Antibody design against a Geminicoccus cupin domain-containing protein

Target sequence: MTNPRPQAFDPDLAIPPEGEATLEGYASDDGVLTTGTWTHAGGRLSAEFAYDEVCILLSGHVRLTDHSGYTAEFKAGETFVIPKGFKGTWETIEPVLKHYVIFDPSRKTS

Starting Fv, with heavy (HC) and light (LC) chains each numbered sequentially: VH: QVQLQQSGAELVRPGTSVKVSCKASGYTFKYSPMQWIKQRPGQGLEWIGVIYYDYGITDYNANFKGKATLTADKSSSIVYMQLSSLTSDDSAVYFCARDEGGDPELKEYWGQGTTLTVSS VL: DVVMTQTPLSLPVSLGDQASISCSSSQSLNSPRFPPFLHWYLQKPGQSPKLLIYKVSNRASGVPDRFSGSGSGTYFTLKISRVEAEDLGVYFCSQSLFIPPTFGGGTKLEIK

Predicted complex (target, then binder):
Amino acid sequence: MTNPRPQAFDPDLAIPPEGEATLEGYASDDGVLTTGTWTHAGGRLSAEFAYDEVCILLSGHVRLTDHSGYTAEFKAGETFVIPKGFKGTWETIEPVLKHYVIFDPSRKTS
Amino acid sequence: QVQLQQSGAELVRPGTSVKVSCKASGYTFKYSPMQWIKQRPGQGLEWIGVIYYDYGITDYNANFKGKATLTADKSSSIVYMQLSSLTSDDSAVYFCARDEGGDPELKEYWGQGTTLTVSS
Amino acid sequence: DVVMTQTPLSLPVSLGDQASISCSSSQSLNSPRFPPFLHWYLQKPGQSPKLLIYKVSNRASGVPDRFSGSGSGTYFTLKISRVEAEDLGVYFCSQSLFIPPTFGGGTKLEIK
């Protein structure tokens, strides 16, 4: 059997003038753990997380607001977790470049 | 049983203000954001904004900034929408509704609507 | 803002017919991050809108299985397999992925 090898995250995904972009990275064989890079130029999105996501914010400024109105903000250099069950709004205040790690046991292939 | 009961129809003059209420019953108000939607005759539905009751956070459609103001009375579970500087373009039916991004297990509920007529 | 365009504007039918209503969006509603927040409402005369289908294909509580939704990206369809009198009214699609949420202009389902 071939030994699995370490993979780097790709930090070089361009932020488009508008909208978002994703570069998928590692995925475990069962799909439970996935990684990648995400960019978002600005604006507000509804968000419903059915999984846990670790966000490693390389550049930008983001505001997350839940359905009670609780608000948290994160800036470049911060790492944060969006826990499974979060529902609310993702606001990209300054253009975002982030690495992500998703843990989603429901993705397990049969 | 969740109910959203809105205040009655309004007939008002241009240049004035009006305040429409929406009373929620049958759930904890602080867990359910309240949206407001405008429907003009012959035109579709237009989102006005949402109020997140517990922290007093509001978010508005840019088209309604300066026109609509959302507030809440935490003790009575009533949300208010004030419309200012009224014109004939504000004549419409206004609905309150639960935020769709809230708890989907509680289903989506709409108030019965409040008709506003702005007449000179 | 995302523009939602419905066709047809009016859909005359006979009871028992199959009906199909289309909705397109000016931007893709697909996201690797978020589920497609595309919904369908029915508004009967003198009533508030009622949620019919949420997130493309999920029927709301109490909605008969003759209603089905499908689609992805920028194009979505609501189908009624056998139209009944209680199905008459105006149908709206909406998207709530992008803020502000936006609605289609409506499709009136009516008897020929």

All structures and binding effects described here come from computation, not experiment.

1. LC F34Y+P35K+L97S alters the starting design, our first baseline. LC F34 rests against target A47 and F49, LC P35 has no consistent partner, and LC L97 contacts target L45 while hydrogen bonding to S46, backbone to backbone. The variant ranks far worse and is dropped. It has no reliable placement on the target, so the cause is uncertain, though serine offers much less nonpolar surface than leucine.

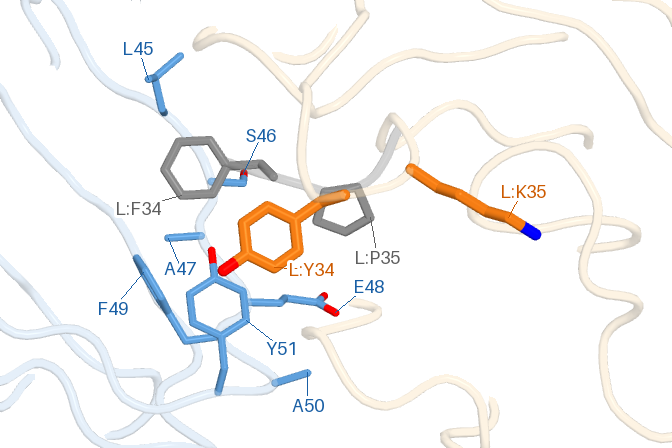
LC F34Y+P35K overlaid on the baseline pose near target A47 and F49, with old side chains gray, new ones orange and target residues blue. Each close-up shows one of several predicted models, with close polar atoms joined by dashes; some don't hold up in repeat predictions, and the text doesn't count them.

2. LC F34A+F98D replaces the rings that meet target A47 and F49 (LC F34) and target L45 (LC F98). It comes out behind in the prediction and is dropped. Its binding geometry is unresolved, but both replacements plausibly remove cover from hydrophobic target residues.

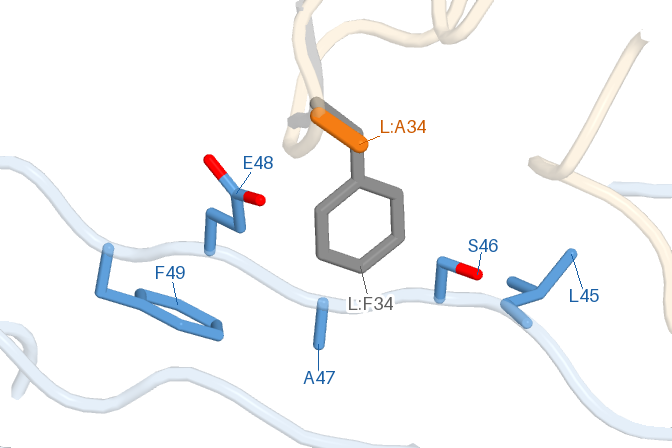
LC F34A with target A47, E48 and F49.

3. HC Y52K+D54N+G101L spans CDR-H2 and CDR-H3. HC Y52 lies along the target's D66–G69 turn, HC D54 shares a backbone hydrogen bond with target S68, and HC G101 grazes target E48, H67 and K87. The combination is expected to reduce affinity greatly, and the baseline stays. No dependable pose emerges, although flexible, charged lysine seems a poor substitute for a flat ring.

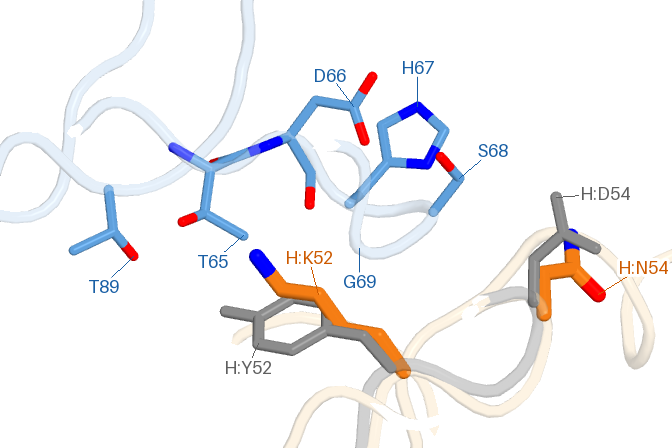
HC Y52K+D54N overlaid on the baseline pose beside target D66–G69.

4. LC R33Q+S96N+L97Y comes next. LC R33 touches target W38 and Y100 and forms a salt bridge with E53, near the like-charged K98. LC S96 and L97 both hydrogen bond to target S46, and the leucine also contacts L45. The variant ranks better and becomes the baseline. LC Q33 bonds through its backbone to target Y51, and both S46 bonds survive. LC Y97 keeps target L45 and reaches E20, where it adds a hydrogen bond. A ring tipped with a hydroxyl suits this mixed nonpolar and acidic patch, but the three contributions cannot be separated.

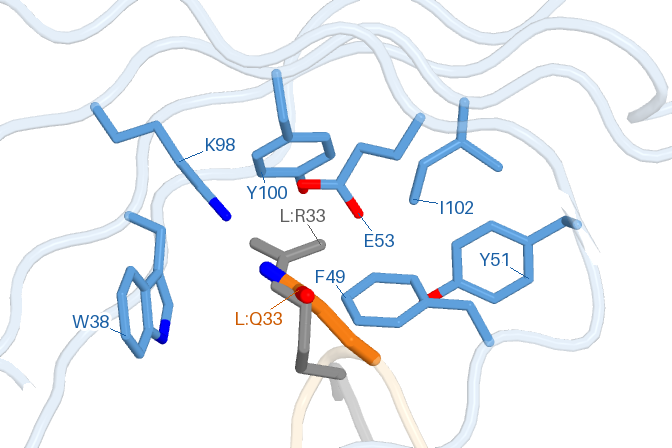
LC R33Q among target W38, Y51, E53 and Y100.

5. HC I57N replaces a CDR-H2 residue that leans on target G69. It is expected to enhance affinity and is carried forward. The asparagine keeps that contact and hydrogen bonds to the glycine's backbone, while HC Y52 now also reaches target T65. Glycine leaves its backbone accessible, which probably favors an amide partner over a hydrocarbon.

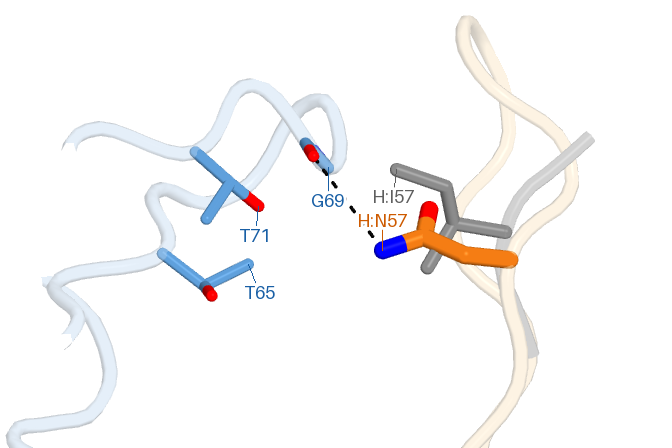
HC I57N with target T65, G69 and T71.

6. HC P33V changes a CDR-H1 residue lying against target H67. It is predicted to be harmless but no improvement, so proline stays. Valine makes the same contact, suggesting that either compact nonpolar side chain serves.

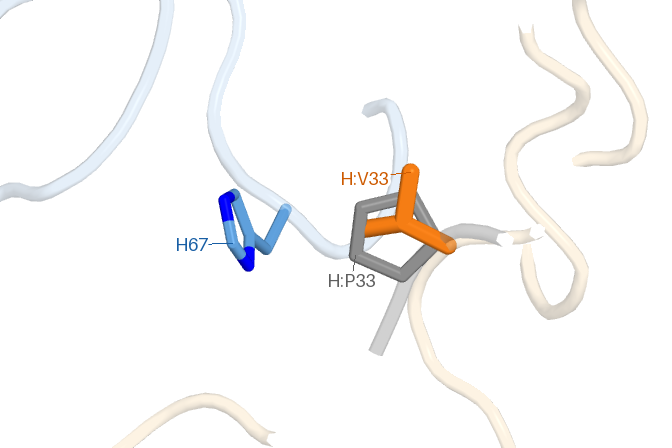
HC P33V beside target H67.

7. HC D103W+LC Y97D replaces an aspartate paired with target K87 and the tyrosine spanning target E20, L45 and S46. The pair is predicted to be very harmful and is discarded. The complex cannot be modelled with confidence. Tryptophan cannot form the salt bridge, and LC D97 might be repelled by target E20.

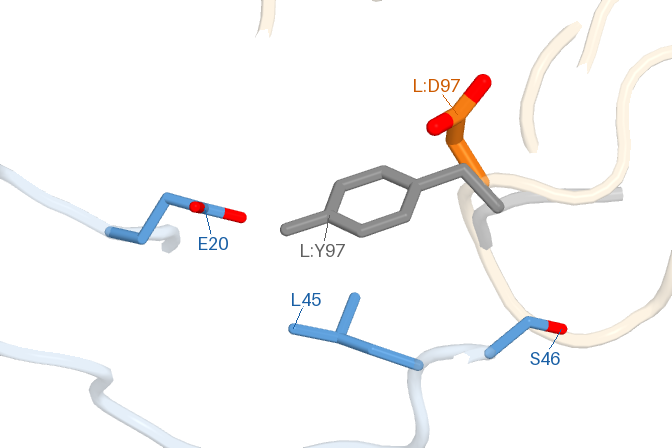
LC Y97D overlaid on the baseline pose near target E20, L45 and S46.

8. In LC F37I+Y97Q, the outgoing phenylalanine covers target S46 and E48, and the tyrosine meets target E20, L45 and S46. The variant falls far behind in the prediction, leaving the baseline unchanged. The antibody shifts: LC I37 retains only target S46, LC Q97 merely brushes target R44, and LC Q33 loses its bond to target Y51. The two rings may help seat the light chain.

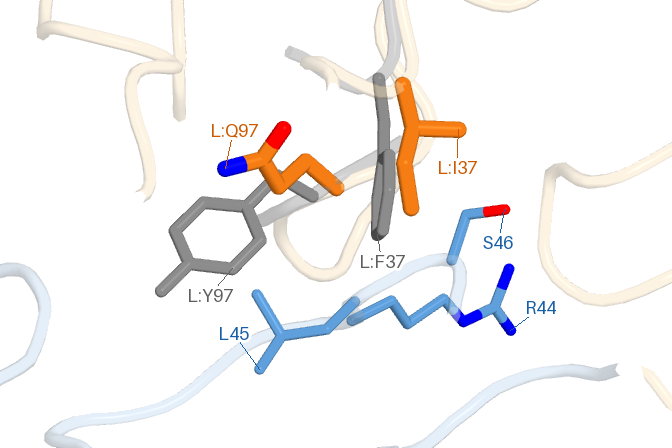
LC F37I+Y97Q near target R44, L45 and S46, with the old binder overlaid on the new pose.

9. HC Y52H+LC Y97N replaces a tyrosine in each chain, the first contacting target T65 and H67–G69, the second target E20, L45 and S46. It ranks much worse and is set aside. The antibody docks differently, with HC H52 on target R63 and LC N97 bonded to the backbone of target R44. These smaller polar residues apparently cannot hold the earlier arrangement.

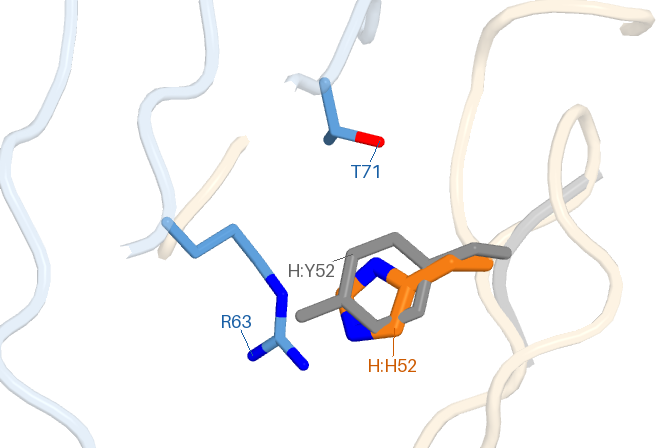
HC Y52H near target R63 and T71, with the old binder overlaid on the new pose.

10. HC Y52M+D103G and LC F98P change residues that meet the target's H67 turn, K87 and L45, respectively. Together they are expected to reduce affinity sharply, and none is kept. With no trustworthy pose, the contacts offer no explanation, though the new glycine and proline could disturb their loops.

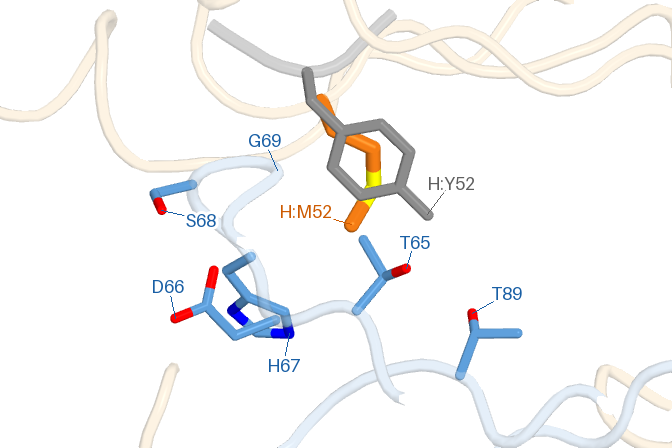
HC Y52M overlaid on the baseline pose along target T65–G69.

11. HC S32D+LC Q33R alters a serine at the fringe of target H67 and a glutamine hydrogen bonded to target Y51 and E53. The pair comes out ahead in the prediction and becomes the baseline. HC D32 remains peripheral. The restored LC R33 keeps the Y51 backbone bond, lies against target W38, F49 and Y51, and regains its E53 salt bridge, despite nearby K98. Arginine's long, positive side chain suits this aromatic and acidic site and is the likelier contributor, hinting that variant 4 advanced through its other replacements.

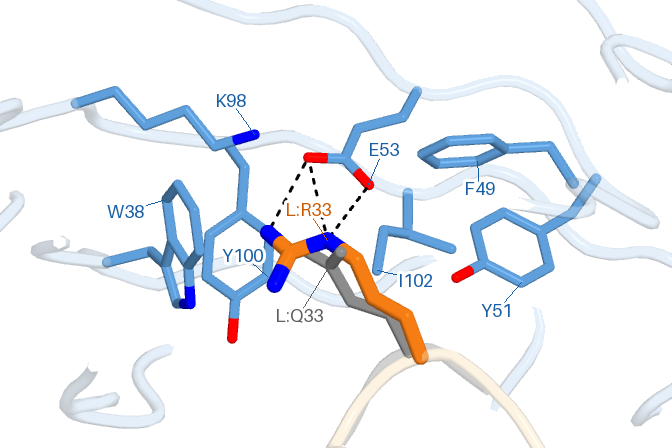
LC Q33R with target W38, F49, Y51, E53 and K98.

12. LC P32L+F98M replaces residues resting on target T22 and L45, respectively. It is predicted to be helpful, and both replacements are retained. LC L32 now contacts target Y100, whereas LC M98 only skims target R44 and L45, and LC I99 loses target L45. Leucine against an aromatic ring may outweigh those losses, but the contacts do not settle the question.

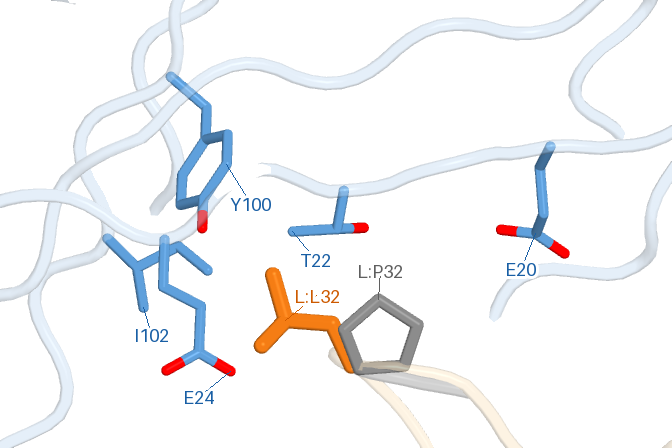
LC P32L near target T22 and Y100.

13. HC D103G+LC F34V changes an aspartate now only marginally touching target K87 and the ring covering target A47–F49. The variant ranks worse and is not adopted. HC G103 gains a backbone hydrogen bond to target K87, but LC V34 hardly reaches target E48, and LC R33 loses target W38, F49 and its Y51 backbone bond. The phenylalanine probably both covers its patch and steadies its neighbor.

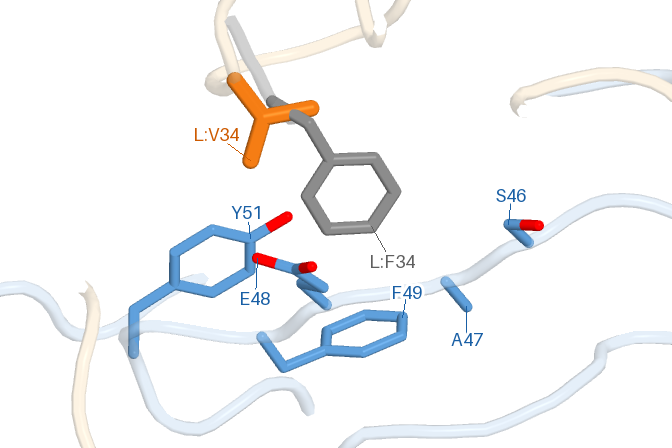
LC F34V beside target A47, E48 and F49.

14. HC Y52F+LC Y97L replaces the tyrosines contacting target T65–G69 and target E20, L45 and S46, respectively. It is predicted to be strongly harmful, so the baseline stands. HC F52 keeps its partners except target D66, while LC L97 retains only the backbone bond to target S46. The light-chain loss looks larger, but the missing HC hydroxyl may also matter.

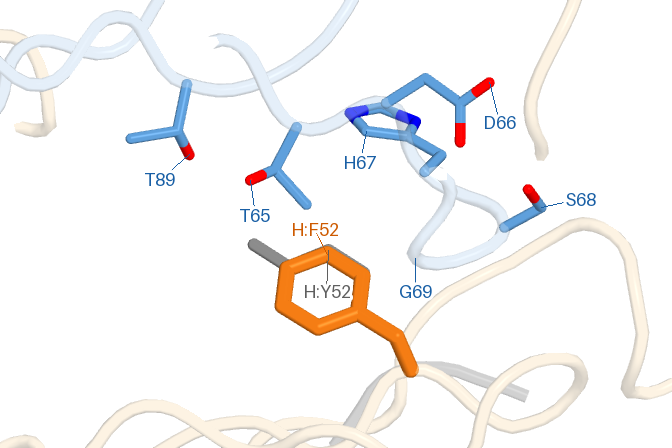
HC Y52F along target T65–G69.

The best design overall is variant 12, carrying HC S32D+I57N and LC P32L+S96N+L97Y+F98M. It ranks far better than the start and has a confidently predicted interface.

Final sequence: VH: QVQLQQSGAELVRPGTSVKVSCKASGYTFKYDPMQWIKQRPGQGLEWIGVIYYDYGNTDYNANFKGKATLTADKSSSIVYMQLSSLTSDDSAVYFCARDEGGDPELKEYWGQGTTLTVSS VL: DVVMTQTPLSLPVSLGDQASISCSSSQSLNSLRFPPFLHWYLQKPGQSPKLLIYKVSNRASGVPDRFSGSGSGTYFTLKISRVEAEDLGVYFCSQNYMIPPTFGGGTKLEIK

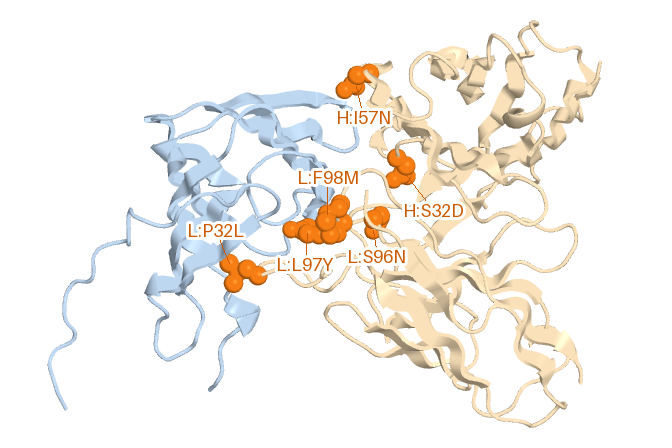
The whole final complex, with the target pale blue, the binder pale orange and side chains that differ from the start as orange spheres.

The predictions favor a binder that grips both the target's R44–F49 stretch and its T65–Y70 turn. On the first, they favor aromatic rings at LC 34 and 37, tyrosine at LC 97 to span target L45 and E20, and backbone hydrogen bonds from LC 97 and 99 to target S46 and R44. Nearby, arginine at LC 33 complements target E53 and its aromatic neighbors, and leucine at LC 32 meets target Y100. At the turn, they favor tyrosine at HC 52, asparagine at HC 57 for the backbone of target G69, and a compact nonpolar residue at HC 33 against target H67. HC Y55 on target S68–Y70 and the salt bridges from HC D59 to target R44 and LC K55 to target E48 persist but are untested.

The predictions argue against replacing HC Y52, LC F34 or LC Y97, and against acidic residues facing target E20 or L45. These cautions rest on combined replacements, so each position's individual share remains an inference.